Biochemist: This site on bacterial uroporphyrin-III C-methyltransferase combines an exposed strand, acidic side chains and hydrophobic patches. How does a minibinder cover the greasy parts while satisfying the polar ones?

The target: MARIELRRIYAPAGENEGFVVLVDRIWPRGISKERAGVDYWAKSIAPSSELRRWFGHIPDRFPEFESRYEHELDENPDVPGFLDLLGGHDRITLVYAAKDELHNNAVVLSAYLASRV

The starting binder, of 80 residues: MTPIERQDRVAARRAQSDDRLLRSFAQKMRRALARYLGGGGGAGVVKAQARLLMRYLEKPQGNATDEERAVFDALLEALA

A model of the two together, with the target as the first chain:
């Protein structure tokens, strides 16, 4: 059972973060890949561009965003391979760019993964 | 009762709600707490789910109680 944590990518990295996974579709502005400390960019796991644009990080839309993103994950052919990749690590940190540390895709994904890895 | 156990009792009661969204948030809270106690979840994940549940409870349809607010505050303090 892997330990899963969350961190905003612009916040200071913690100690012992394990396998660091960026879960956004677009690479964060202002962070070079050399400095990011990201072990894997799970671009194809991120919400679709259409869903992300519709959501716009509007808190009132979060319940519907969560349901729709979970459905995208259920239908996503890359998820089985992603789960296998994560299963090789005892500690995983999901990183994201959004300012809202509560209403974001990484929070949804962490809940989705909780029973699957 | 520990703060984690108290939060789980709140979530268990709310998981019986007629409100589908409240049930979903409550169930996710329970899963996050169980995973944390099992060593597979981080405090950050638990705190995020607790904040999501509490934000929903603060809406008129959630009708948050003072007890639920106190349990939430104690959980955040314990996981600080």
């Amino acid at each position: 059972m892997a330990r899963i944590e969350l961190r905003r990518i612009y916040a200071p990295a913690g100690e012992n973060e394990g396998f660091v996974v960026l879960v956004d579709r677009i690479w964060p502005r202002g962070i070079s890949k050399e400095r990011a400390g990201v072990d894997y960019w799970a671009k194809s796991i991120a919400p679709s561009s259409e869903l992300r644009r519709w959501f716009g990080h509007i808190p009132d839309r979060f319940p519907e965003f969560e349901s729709r993103y979970e459905h995208e994950l259920d239908e996503n052919p890359d998820v089985p391979g992603f789960l296998d990749l994560l299963g090789g690590h005892d500690r995983i940190t999901l990183v994201y760019a959004a300012k809202d540390e509560l209403h974001n895709n990484a929070v949804v994904l962490s809940a989705y993964l909780a029973s699957r890895v | 009762m520990t703060p984690i156990e108290r939060q789980d009792r709140v979530a268990a009661r709310r998981a019986q709600s007629d409100d589908r969204l409240l049930r979903s948030f409550a169930q996710k809270m329970r899963r996050a707490l169980a995973r944390y106690l099992g060593g597979g979840g981080g405090a950050g994940v638990v705190k995020a789910q607790a904040r999501l549940l509490m934000r929903y409870l603060e809406k008129p349809q959630g009708n948050a109680t003072d007890e639920e607010r106190a349990v939430f505050d104690a959980l955040l303090e314990a996981l600080a």

Structural biologist: All structures and binding outcomes here are computed predictions, not measurements. The binder lays its second and third helices on the target, with the connecting loop along that strand. Each step edits the running best.

Biochemist: What happens to binding when the binder carries K59H?

Structural biologist: Predicted binding deteriorates sharply. Lys59 forms a salt bridge with target Asp60, which a shorter, mostly neutral histidine probably cannot maintain. The variant has no reliable placement.

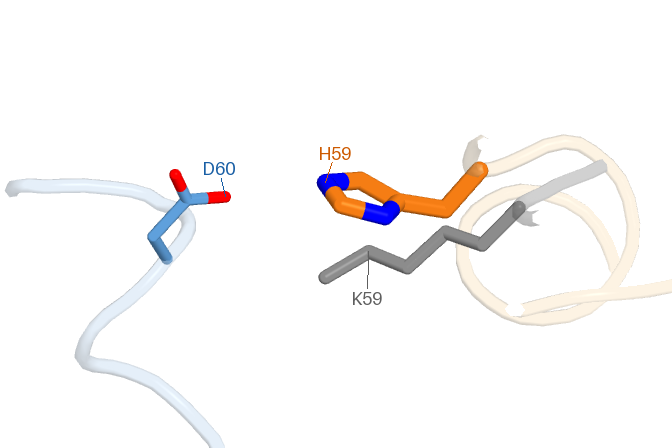
K59H overlaid on the earlier pose near target Asp60, with the old side chain gray, the new one orange and the target blue. In every panel, a dashed line is a polar contact in that particular model; the text follows the consensus of the predictions, so the two can differ.

Biochemist: What does G42W do to the strength of the complex?

Structural biologist: It greatly weakens the modelled complex. Loop residue Gly42 makes a backbone hydrogen bond with target Ile4. With tryptophan the docking is uncertain, perhaps because this pairing needs a small, flexible residue.

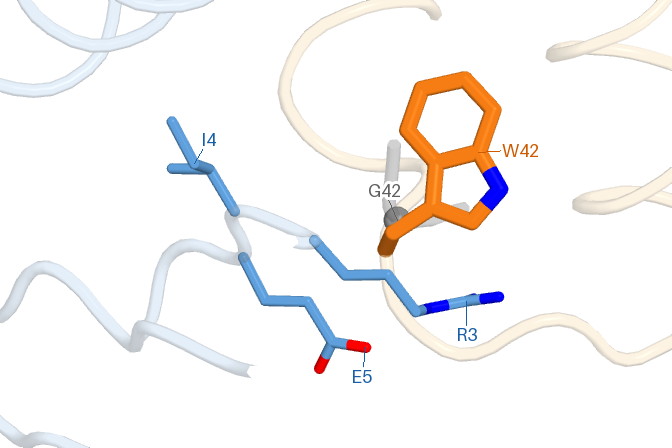
G42W beside target Arg3, Ile4 and Glu5.

Biochemist: If G42N+A43L were the only difference from the running best, would binding remain the same?

Structural biologist: No, it is predicted to decrease steeply, with no clear pose. Gly42 and Ala43 bond through their backbones to target Ile4 and Glu5. Larger residues may distort this entry into helix 3, though either edit could be responsible.

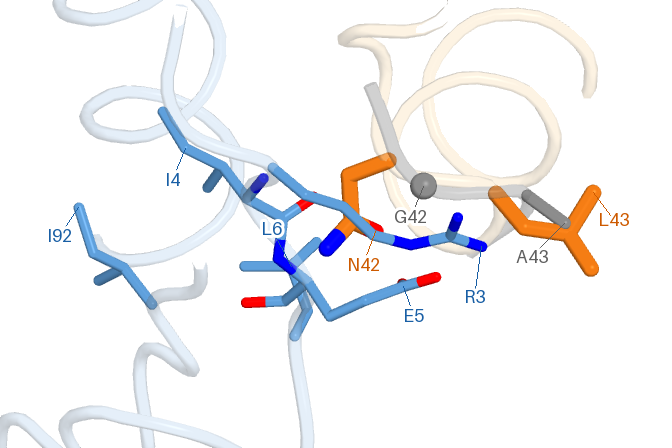
G42N+A43L overlaid on the earlier pose, near target Ile4, Glu5 and Leu6.

Biochemist: Is it true that R55M would leave binding unaffected?

Structural biologist: No, computed binding drops heavily. Arg55, in helix 3, rests against target His103. The methionine variant cannot be placed confidently, which may reflect a need for a polar group here.

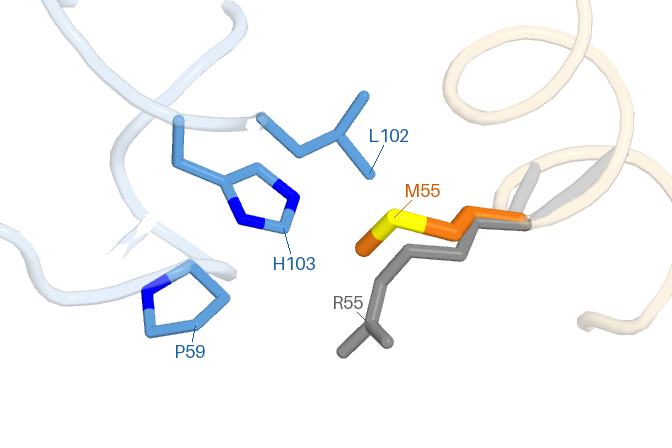
R55M overlaid on the earlier pose, near target Leu102 and His103.

Biochemist: How does binding respond to L52Y?

Structural biologist: It is expected to deteriorate badly. Leu52, in helix 3, nestles against target Phe62 and Leu102. Tyrosine leaves the arrangement unresolved; its ring and hydroxyl may fit this hydrophobic patch poorly.

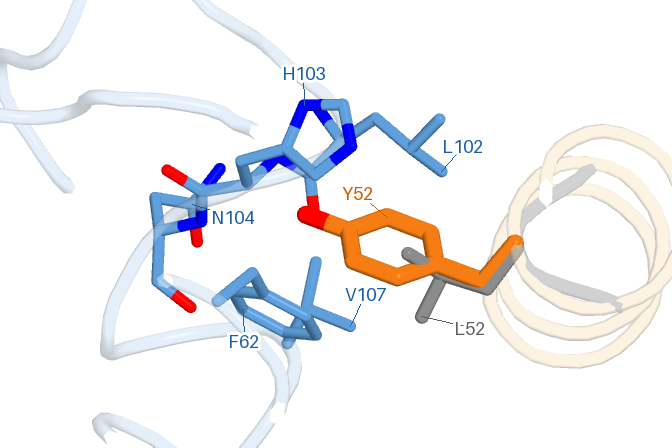
L52Y overlaid on the earlier pose, near target Phe62, Leu102 and Val107.

Biochemist: What does G44T do to the complex?

Structural biologist: It greatly strengthens predicted binding. Gly44, near the start of helix 3, offers target Glu5 only a backbone hydrogen bond. Threonine keeps that, adds a side-chain hydrogen bond and packs against the glutamate, which plausibly explains the gain. This becomes the running best.

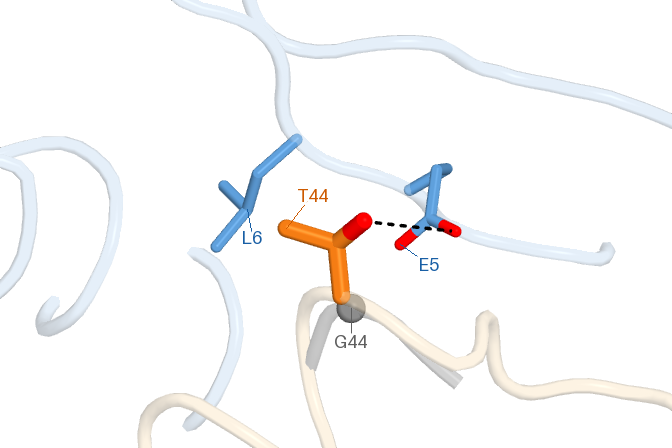
G44T beside target Glu5 and Leu6.

Biochemist: With K28R added to that design, would binding remain the same?

Structural biologist: No, modelled binding falls a long way. Lys28, in helix 2, forms salt bridges with target Glu66 and Glu70 and touches Ala111. Arginine keeps the charge yet yields no dependable pose, so shape seems to matter too.

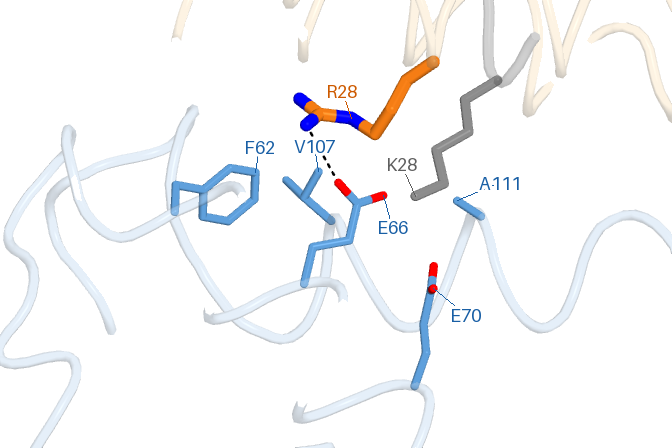
K28R near target Glu66, Glu70 and Ala111.

Biochemist: Would K28N leave binding unaffected?

Structural biologist: No, a large drop is predicted, and the docking is again doubtful. Asparagine is neutral and probably too short to reach both target glutamates. Lys28 stays.

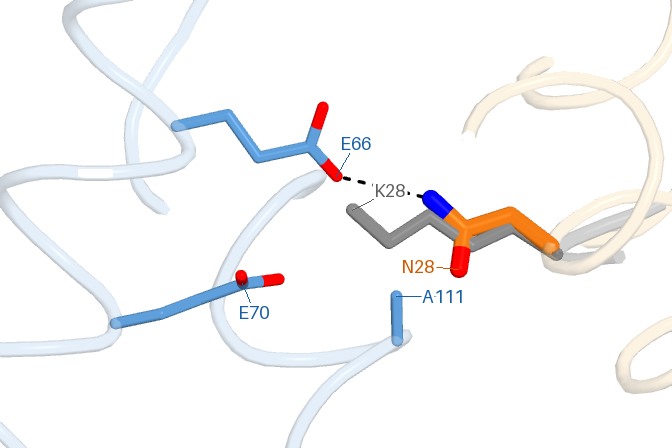
K28N near target Glu66, Glu70 and Ala111.

Biochemist: What happens when the binder carries G40D?

Structural biologist: Predicted binding deteriorates. In the loop, Asp40 keeps glycine's backbone bond to target Ile4 and adds contact with Met1, but binder Arg35 loses its hydrogen bond to the backbone of target Val117. That loss may outweigh the new contact.

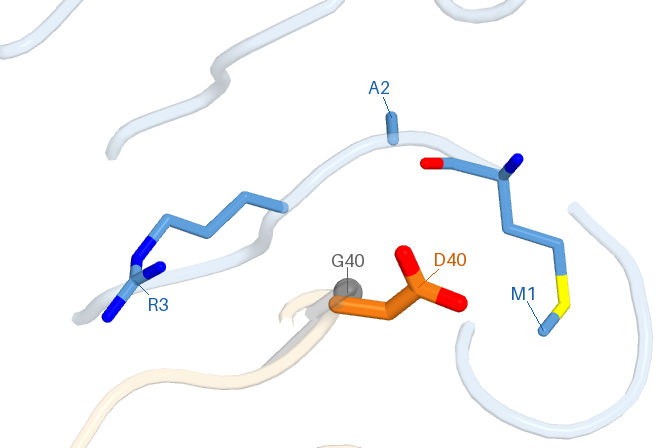
G40D beside target Met1, Ala2 and Arg3.

Biochemist: What does G41D+V45L do to the strength of the complex?

Structural biologist: It weakens it severely in the prediction. Loop residue Gly41 only grazes target Arg3 and Ile4, while Val45, in helix 3, bonds through its backbone to target Glu5 and lies against Leu6. No trustworthy pose emerges, and the two effects cannot be separated.

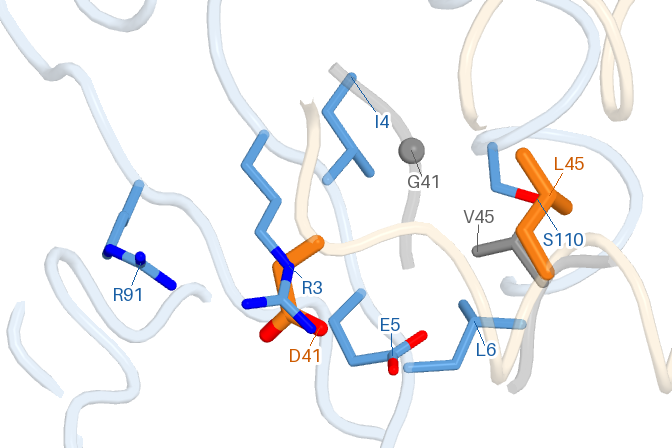
G41D+V45L overlaid on the earlier pose, near target Arg3, Ile4, Glu5 and Leu6.

Biochemist: If A48L+R51I were the only difference, would binding hold level?

Structural biologist: No, it is expected to fall sharply. Along helix 3, Ala48 meets target Val107 and Arg51 meets target Leu102. The variant's position is uncertain; leucine may crowd the interface, or isoleucine may lack arginine's reach.

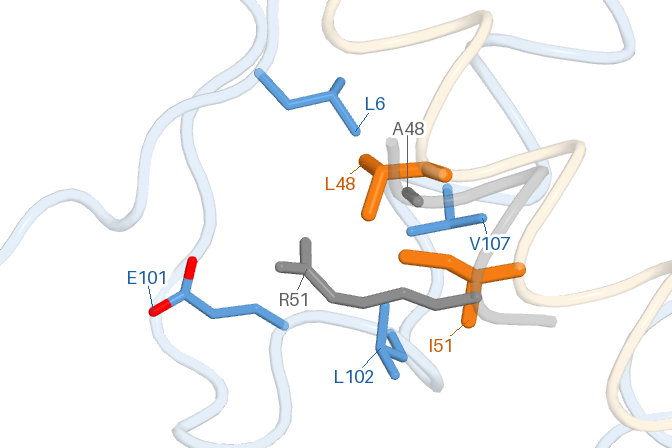
A48L+R51I near target Glu101, Leu102 and Val107.

Biochemist: Is it true that G41E would leave binding unaffected?

Structural biologist: No, computed binding drops steeply. Where glycine brushes the target strand, glutamate finds no lasting contact, and binder Val45 loses its backbone bond to target Glu5. Gly41 may matter for the loop shape it permits.

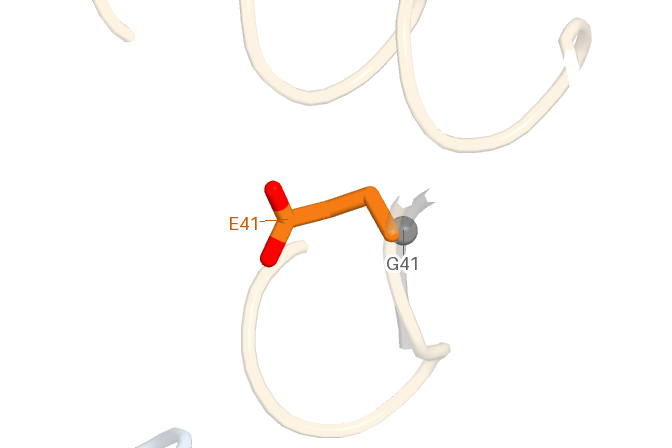
G41E, with the old binder overlaid on the new pose.

Biochemist: What happens to binding with G40Y+V45Y?

Structural biologist: It is predicted to deteriorate greatly, leaving no settled pose. Gly40 pairs with target Ile4, and Val45 sits against target Glu5 and Leu6. Either ring might be too bulky so close to the strand.

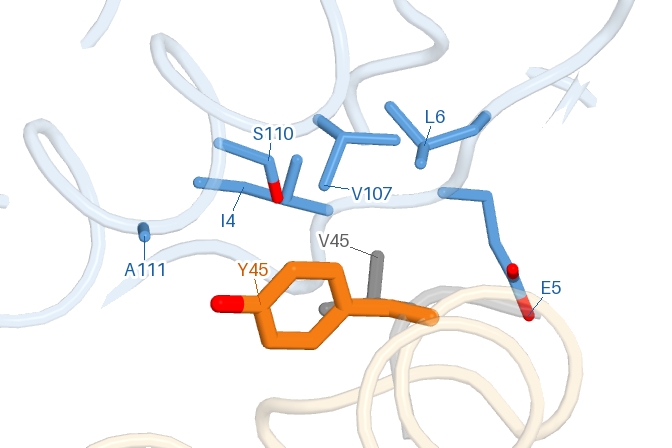
The V45Y edit near target Leu6, Val107 and Ser110.

Biochemist: What does T44Y do to the complex?

Structural biologist: It makes modelled binding much weaker. Thr44 both hydrogen-bonds to and packs against target Glu5, whereas the tyrosine variant has no convincing placement. Its hydroxyl probably lies too far from the backbone to substitute.

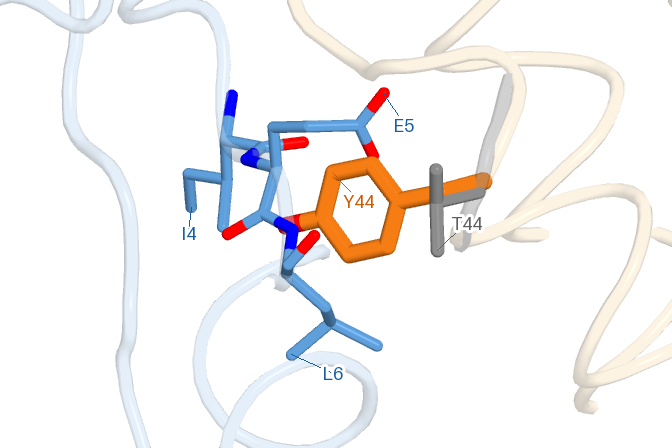
T44Y overlaid on the earlier pose, near target Ile4, Glu5 and Leu6.

Biochemist: With L21Y as the only difference, would binding remain the same?

Structural biologist: No, predicted binding increases. Leu21, in helix 2, touches target Pro63; tyrosine covers both Pro63 and Glu64, and aromatic rings often pack well on proline. Binder Phe25 also gains contact with target Phe62, and binder Arg55 with target Leu102. Tyr21 joins Thr44 in the running best.

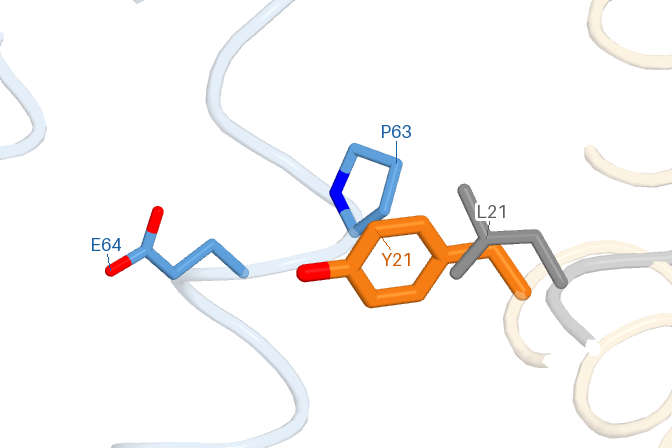
L21Y beside target Pro63 and Glu64.

Biochemist: Would G38R+R55E leave binding unaffected?

Structural biologist: No, it is expected to rise, and both edits are kept. In helix 2, Arg38 packs against target Met1, which glycine hardly reaches. Glu55 gives up arginine's contact with target Leu102 but stays against His103 and adds a hydrogen bond to it. Binder Thr44 also gains a bond to the backbone of target Leu6, and binder Val45 a contact with target Ile4. Neither edit can be credited alone.

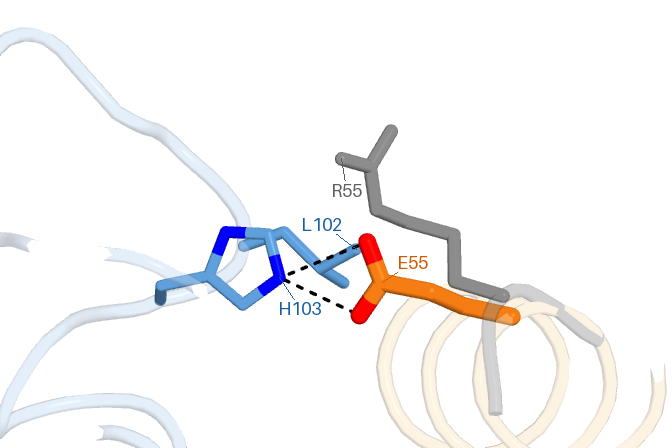
The R55E edit beside target Leu102 and His103.

Biochemist: Which design ranks best overall?

Structural biologist: The one carrying L21Y+G38R+G44T+R55E, predicted to bind far better than the start.

Its sequence: MTPIERQDRVAARRAQSDDRYLRSFAQKMRRALARYLRGGGGATVVKAQARLLMEYLEKPQGNATDEERAVFDALLEALA

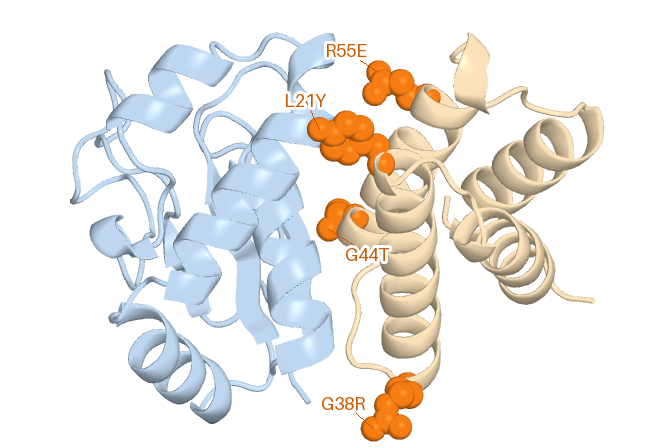
The final complex, with the target pale blue, the binder pale orange and the side chains that differ from the start as orange spheres.

Biochemist: So what does this target want from a binder?

Structural biologist: Along the target strand, the predictions favor glycines at binder positions 40 to 42 for backbone pairing with target Ile4, then compact residues: Ala43, Val45 and especially Thr44, whose hydroxyl meets target Glu5. On helix 2, they favor aromatic rings at 21 and 25 over target Pro63, lysine at 28 for target Glu66 and Glu70, and arginine at 35, perhaps also 38, by target Met1.

Further along the binder, they favor leucine at 52 against target Phe62 and Leu102, a polar partner at 55 for target His103, and lysine at 59 for target Asp60. They disfavor bulky or acidic residues in the glycine loop, tyrosine at 44 or 52, the paired hydrophobic replacement of Ala48 and Arg51, and exchanging the salt-bridging lysines, even for arginine at 28.